# Fitting a minibinder to a viral zinc ribbon protein

An exposed loop poses a mixed chemical problem: its backbone offers hydrogen bonds, while its leucine, methionine and phenylalanine side chains offer greasy surface. The site on this target, a viral zinc ribbon domain-containing protein, sets such a loop beside a helix bearing both amides and aromatic rings. A binder has to cover nonpolar surface without stranding polar groups away from water.

The target sequence is: MKDIKETIKMDTHWANQYYKNRKNELDNYENDPYKEGRVRSQECKTCFYLRNGLAMQAFTEYECKHCKKGCMHHNSRTPKYCPDCSTDLKACQKCGAEMD

The starting design, a helical minibinder of 94 residues, is: SRLRRYMRLYRGHFRENLDVVERNPAQYSPELARLFRRALRALDRMSPRQQRRALRALRRVDREWARAGGSDDEAVKERFQLRLLRRVLRIARQ

Backbone model:
Amino acid sequence: MKDIKETIKMDTHWANQYYKNRKNELDNYENDPYKEGRVRSQECKTCFYLRNGLAMQAFTEYECKHCKKGCMHHNSRTPKYCPDCSTDLKACQKCGAEMD
Amino acid sequence: SRLRRYMRLYRGHFRENLDVVERNPAQYSPELARLFRRALRALDRMSPRQQRRALRALRRVDREWARAGGSDDEAVKERFQLRLLRRVLRIARQ
Repeated sequence: MKDIKETIKMDTHWANQYYKNRKNELDNYENDPYKEGRVRSQECKTCFYLRNGLAMQAFTEYECKHCKKGCMHHNSRTPKYCPDCSTDLKACQKCGAEMD
Repeated sequence: SRLRRYMRLYRGHFRENLDVVERNPAQYSPELARLFRRALRALDRMSPRQQRRALRALRRVDREWARAGGSDDEAVKERFQLRLLRRVLRIARQ
């Protein structure tokens, strides 16, 4: 049985956490504190900081949208381009936007 | 081998998620980061027998996730990752 005041308190806590998490994401986007790792992963700031989240599901096949080669990705967050094409095109591996 | 390939793929998955957790410390529990770090070390040290057992456990959690229909809720995803990591670490101790 739930006390309504305790329910509201918990919901308020999670609402505040949501704000803090979104602020952290935007601050990271603006300041790019993990740039070295981000560029190594070939992800634009939008994908790396704002489309962030835990990946689920393992081993997903995908087709590179440039070279058309069949590839295997280690989770369900499959990229648009294979690593080689992403590097050559200077395009985000995940979404295809210009690397920033 | 197929086993080595799957272990390499899971290592990549754990590394990616660890990086997400480390750059978002307000969103995820500190335990999640600790368990990903431990699991990555454990994957490097597992015998082939442990690796086969870990693979079965990993696939079981994947099937549980699929049956639940997935979720965009980070808290739900975190709970599944914690369960997965605890199973891998239990196997690594055996």

Every structure, gain, loss and neutral result described here is a computational estimate, not a measurement. Each mutant is built from and compared with the working design, meaning the best design up to that point.

## His13 to Asn and Gln27 to Leu

Q: How does the binder fare with His13 to Asn in its first helix and Gln27 to Leu in the following loop?

A: It ranks better and becomes the working design. His13 rests against target Ala55, Met56 and His74, whereas Asn13 hydrogen-bonds to the Ala55 backbone and Asn75 while touching Gln57 and His74. Leu27 loses a backbone hydrogen bond to target Asn21 but stays against it and reaches Tyr18. Both the polar pairing and the nonpolar cover may help; this mutant cannot separate them.

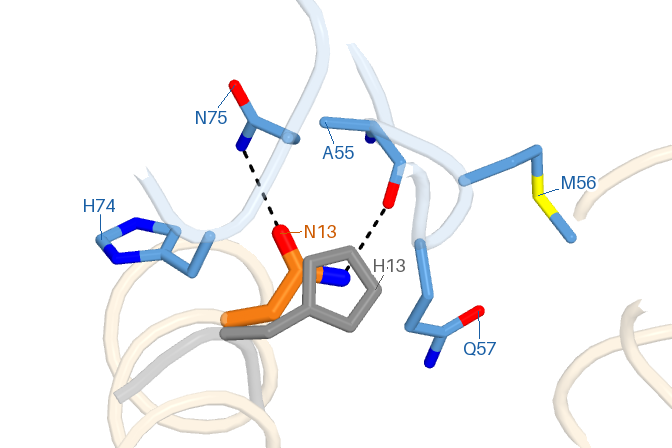
His13 to Asn, with the old side chain gray, the new one orange, and target Ala55, Met56, Gln57, His74 and Asn75 blue. Each close-up shows one of several predicted models, with close polar atoms joined by dashes; the text counts only contacts that most of the models share.

## Leu32 to Ile and Phe36 to Leu

Q: What follows from Leu32 to Ile and Phe36 to Leu in the binder's second helix?

A: The ranking stays about the same, and neither change is kept. Ile32 meets target Leu54 as leucine does. Phe36 only grazes that residue and Leu36 has no lasting target contact, so little seems to be at stake.

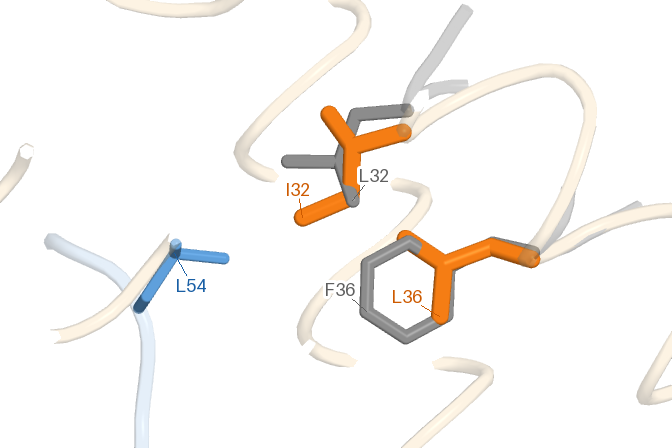
Leu32 to Ile and Phe36 to Leu, with target Leu54.

## Tyr10 to Leu

Q: What does Tyr10 to Leu do in the binder's first helix?

A: The modelled interface improves, and Leu10 is carried forward. Tyrosine touches target Gln57 and Phe59, while leucine keeps only Phe59. Binder Asn13 now hydrogen-bonds to target Gln57 in place of Asn75, and binder Leu58 reaches Gln57 and Phe59. The smaller side chain may let its neighbours settle around the target loop.

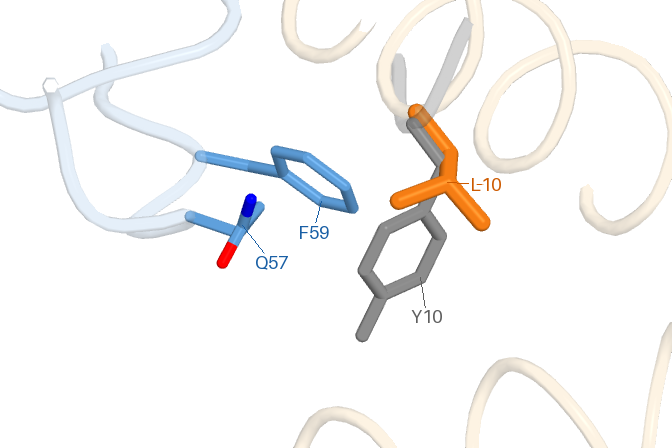
Tyr10 to Leu, beside target Gln57 and Phe59.

## Tyr6 to Asn

Q: One turn earlier in that helix, what is the effect of Tyr6 to Asn?

A: The mutant is about as likely to bind, by the model, and Tyr6 stays. Both side chains lie against target Phe59, which binder Leu55 also contacts in the mutant. An aromatic ring appears dispensable at this position.

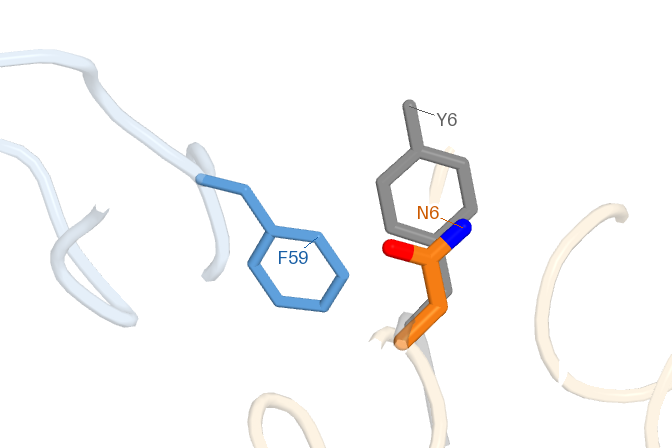
Tyr6 to Asn, beside target Phe59.

## Ala26 to Gln

Q: How does Ala26 to Gln in the binder's loop compare?

A: It ranks about level, so Ala26 remains. The backbone hydrogen bond to target Gln17 persists, and glutamine extends the contact from target Asn21 to Lys20 and Asn24. Meanwhile, the binder's own Asn24 loses touch with Asn21. Reaching more of this polar surface brings no evident net benefit.

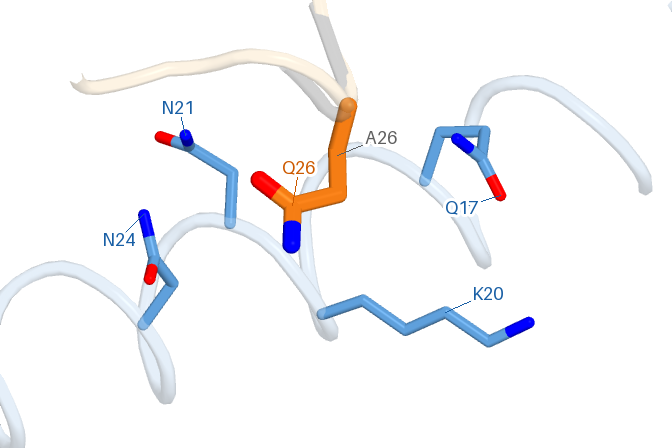
Ala26 to Gln, with target Gln17, Lys20, Asn21 and Asn24.

## Leu27 to Thr

Q: What happens with Leu27 to Thr in the same loop?

A: This is a poorer predicted binder, and Leu27 is retained. Threonine hydrogen-bonds to target Asn21 but lacks leucine's contact with Tyr18, and binder Asn24 also slips off Asn21. The new bond apparently cannot replace a nonpolar side chain long enough to reach the ring.

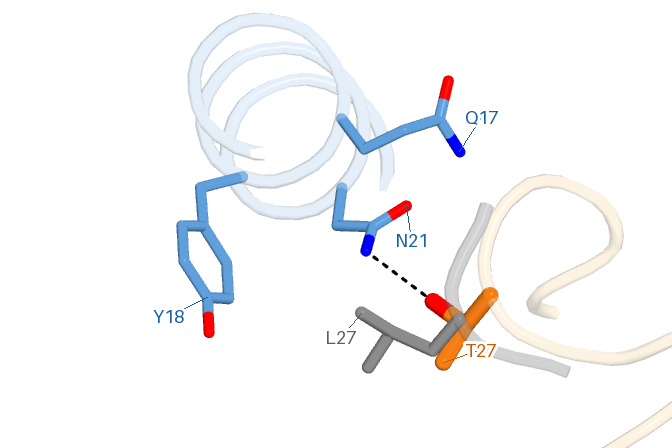
Leu27 to Thr, with target Gln17, Tyr18 and Asn21.

## Asn24 to Leu and Leu27 to Gln

Q: Where do the binder loop changes Asn24 to Leu and Leu27 to Gln leave the design?

A: It ranks far worse, and both are discarded. Asn24 hydrogen-bonds to target Asn52; leucine cannot, and sits against Asn52 and the charged Glu25. Gln27 touches target Asn21 but misses Tyr18. Losing a polar link and a nonpolar contact together plausibly explains the large drop.

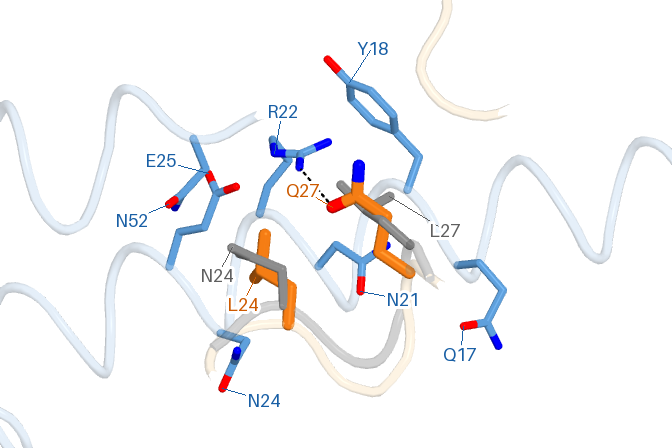
Asn24 to Leu and Leu27 to Gln, with target residues including Tyr18, Asn21, Glu25 and Asn52.

## Ala26 to Ser

Q: What comes of adding a hydroxyl to the binder's loop through Ala26 to Ser?

A: The prediction hardly moves, and the working design stands. Serine keeps the backbone hydrogen bond to target Gln17 and adds a bond to the backbone of Asn21. That bond may only repay the cost of taking the hydroxyl out of water.

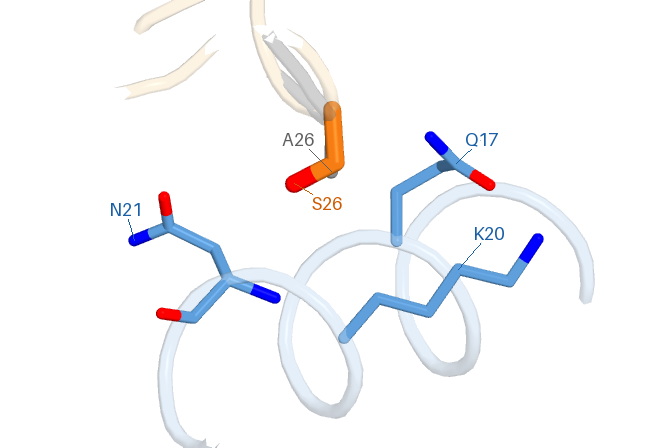
Ala26 to Ser, with target Gln17, Lys20 and Asn21.

## Lys77 to Thr and Gln81 to Met

Q: How do Lys77 to Thr and Gln81 to Met play out in the binder's fourth helix?

A: The modelled interface deteriorates, so neither is adopted. Thr77 removes a positive charge near target Arg77 but gives up lysine's hydrogen bond to the Leu54 backbone, and binder Glu74 loses its bond there too. Met81 still touches target Met56 but lacks glutamine's bond to Gln57. The lost bonds seem to outweigh any relief from repulsion, though neither change can be blamed alone.

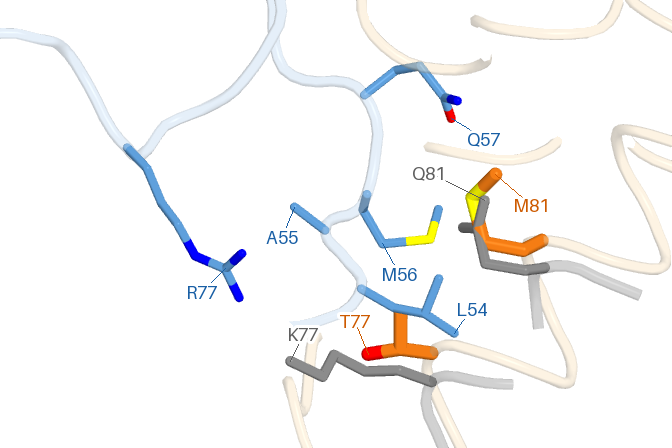
Lys77 to Thr and Gln81 to Met, with target Leu54, Ala55, Met56, Gln57 and Arg77.

## Pro25 to Val

Q: What is the result of Pro25 to Val in the binder's loop?

A: The mutant is expected to be a weaker binder, and proline stays. Pro25 only brushes target Asn24, and Val25 only brushes Asn21, so contacts do not explain the result. Proline's rigid backbone may help hold the loop in shape.

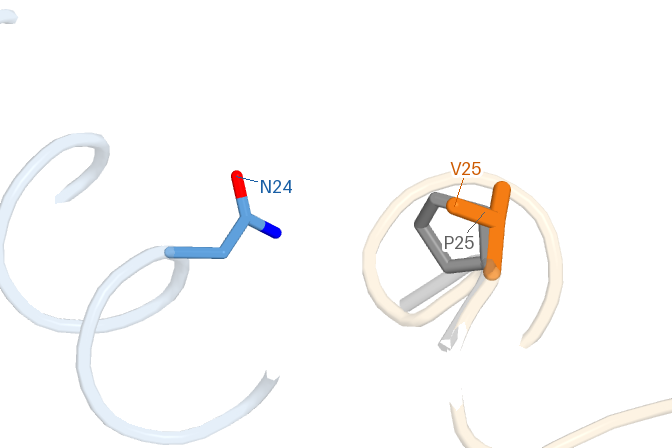
Pro25 to Val, near target Asn24.

## Asn13 to Leu and Leu55 to Trp

Q: How does the binder respond to Asn13 to Leu in its first helix with Leu55 to Trp in its third?

A: It ranks worse, and the pair is dropped. Leu13 lies against target Ala55, Gln57 and His74 without asparagine's hydrogen bonds to the Ala55 backbone and Gln57. Trp55 makes fuller contact with target Phe59 than leucine does. The missing bonds are a likely cause, although tryptophan's bulk could contribute.

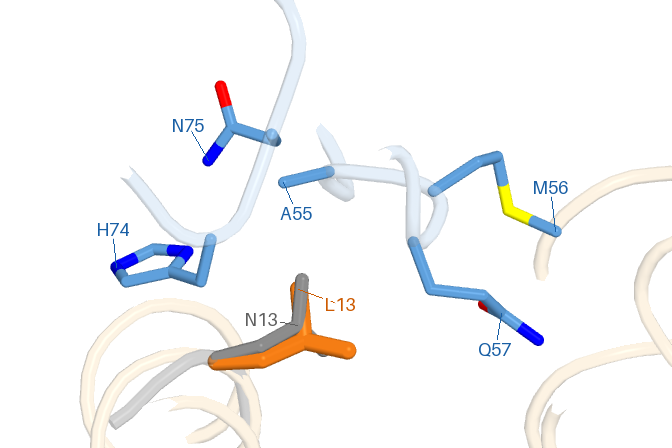
Asn13 to Leu, with target Ala55, Met56, Gln57, His74 and Asn75.

## Asn24 to Leu and Ala26 to Ser

Q: What if the binder's loop combines Asn24 to Leu with Ala26 to Ser?

A: By the model, this mutant is far less likely to bind, and it is set aside. Leu24 again forfeits the hydrogen bond to target Asn52 and lies against Glu25. Ser26 bonds to target Asn21 but loses the backbone link to Gln17, while binder Leu27 leaves target Tyr18. Since Ala26 to Ser alone is neutral, Leu24 is the likelier culprit, perhaps by displacing the loop.

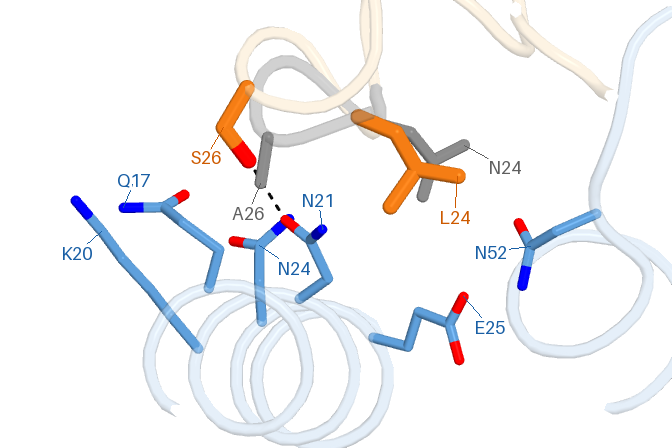
Asn24 to Leu and Ala26 to Ser, with target residues including Gln17, Asn21, Glu25 and Asn52.

## Glu22 to Arg

Q: What does the charge reversal Glu22 to Arg do in the binder's first helix?

A: It makes little difference to the ranking, and Glu22 remains. Either side chain merely skims target Tyr34, which suggests that this position is too peripheral for its charge to matter.

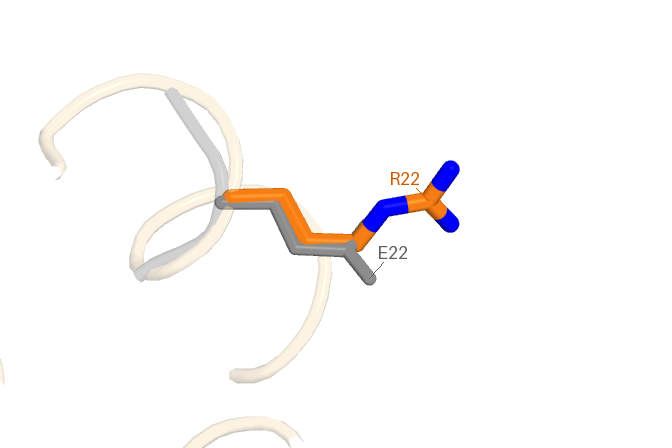
Glu22 to Arg, with no target residue close enough to be drawn.

## Tyr28 to Glu

Q: How does Tyr28 to Glu in the binder's loop turn out?

A: A poorer predicted binder results, so Tyr28 is kept. Tyrosine leans on target Leu54, whereas glutamate hydrogen-bonds to target His13 and Gln17 and touches Trp14. Binder Asn24 loses its bond to target Asn52, and binder Leu27 its contact with Tyr18. The new partners may draw the loop away from more useful ones.

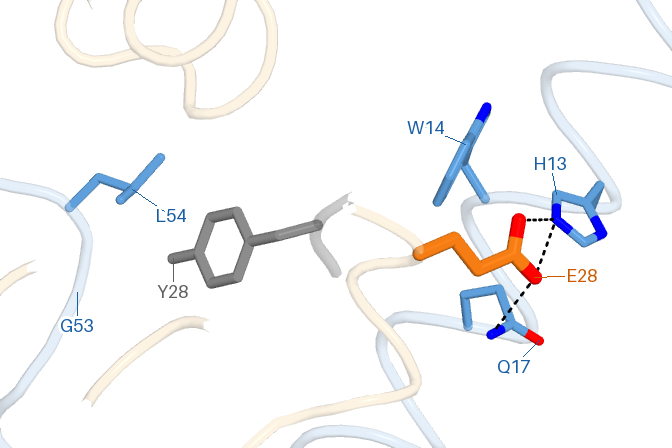
Tyr28 to Glu, with target His13, Trp14, Gln17, Gly53 and Leu54.

## Asn13 to His and Leu27 to Gln

Q: With Leu10 in place, what do Asn13 to His and Leu27 to Gln do to the binder?

A: The modelled interface deteriorates sharply, and the working design is unchanged. His13 touches target Ala55, Met56, Gln57 and His74 but makes none of asparagine's hydrogen bonds. Gln27 bonds to target Asn21 and loses Tyr18. Restoring these starting residues supports the value of Asn13 and Leu27 as a pair, without showing each one's share.

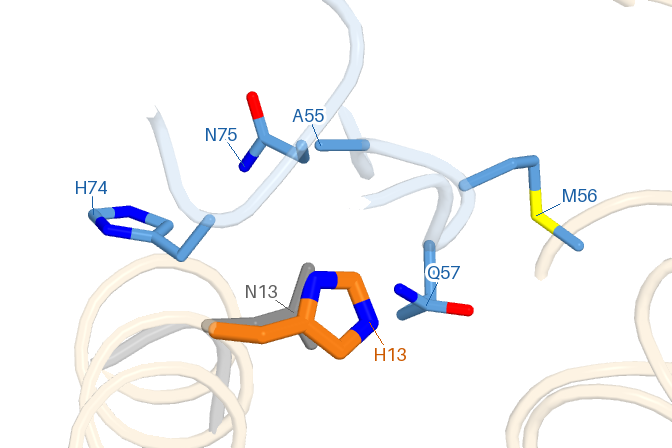
Asn13 to His, with target Ala55, Met56, Gln57, His74 and Asn75.

## Tyr28 to Val

Q: What follows from Tyr28 to Val in the binder's loop?

A: The mutant ranks worse and is not kept. Valine still touches target Leu54, but binder Leu27 loses target Tyr18, binder Asn24 loses Asn21, and binder Arg23 loses Tyr49. Both valine and glutamate disturb neighbouring contacts, so tyrosine probably helps position the loop.

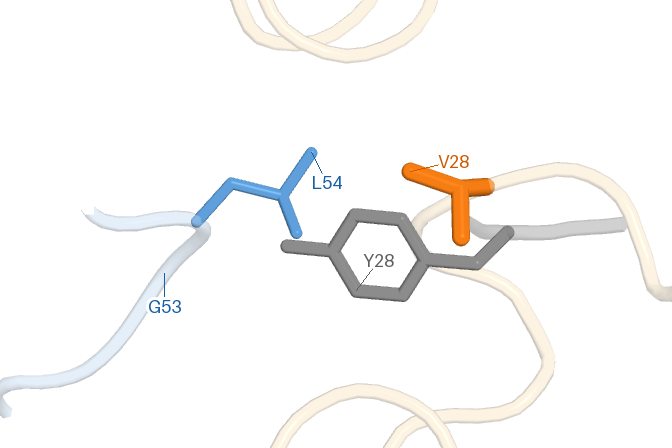
Tyr28 to Val, beside target Gly53 and Leu54.

## Glu74 to Gln

Q: What is the effect of Glu74 to Gln in the binder's fourth helix?

A: Predicted binding is about the same, and Glu74 stays. Glutamate touches target Gly53 and hydrogen-bonds to the Leu54 backbone, while glutamine only grazes Tyr18 and Leu54. Binder Tyr28 picks up a bond to that backbone, which may compensate.

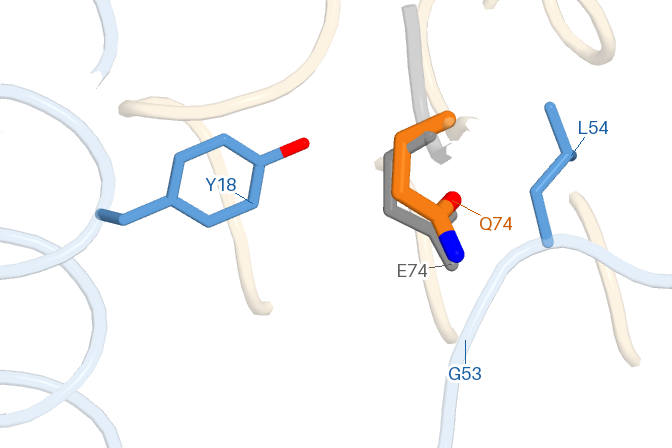
Glu74 to Gln, with target Tyr18, Gly53 and Leu54.

## Leu58 to Val

Q: How does Leu58 to Val in the binder's third helix compare?

A: It is expected to be a stronger binder and becomes the working design. Leucine touches target Gln57 and Phe59; valine keeps only Gln57, which binder Phe14 and Leu84 now also reach. The shorter side chain may allow the helices to close more snugly around that glutamine.

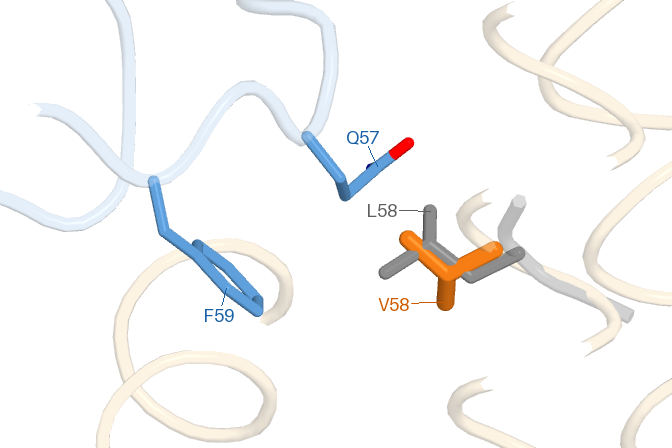
Leu58 to Val, beside target Gln57 and Phe59.

## The resulting design

The best design overall carries Tyr10 to Leu, His13 to Asn, Gln27 to Leu and Leu58 to Val. It ranks far better than the start, and its interface is predicted with confidence.

Its sequence is: SRLRRYMRLLRGNFRENLDVVERNPALYSPELARLFRRALRALDRMSPRQQRRALRAVRRVDREWARAGGSDDEAVKERFQLRLLRRVLRIARQ

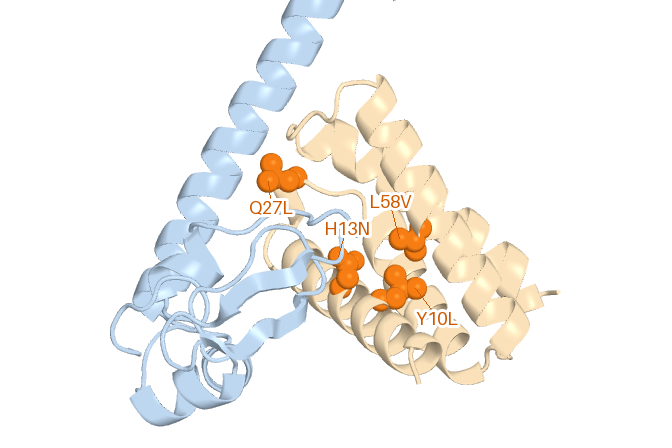
The whole final complex, with the target pale blue, the binder pale orange and the side chains that differ from the start as orange spheres.

## What this target wants from a binder

Along the target loop from Asn52 to Phe59, the predictions favor hydrogen-bonding groups set among nonpolar ones. Binder Asn13 and Asn17 pair with the target's Ala55 backbone, Lys77 with the Leu54 backbone, and Gln81 with Gln57. Near target Gln57 and Phe59, modest aliphatic side chains are preferred, with leucine over tyrosine at binder position 10 and valine over leucine at 58.

In the binder's loop, the predictions favor an amide at 24 for target Asn52, leucine at 27 for target Tyr18, and Pro25 and Tyr28, probably as supports. Binder positions 6, 22, 26, 32, 36 and 74 tolerate the alternatives tried without gaining from them.

The changes to avoid are those found in the poorer predicted binders: leucine in place of the asparagines at 13 and 24, histidine at 13, threonine or glutamine at 27, valine at 25, glutamate or valine at 28, and the joint loss of Lys77 and Gln81.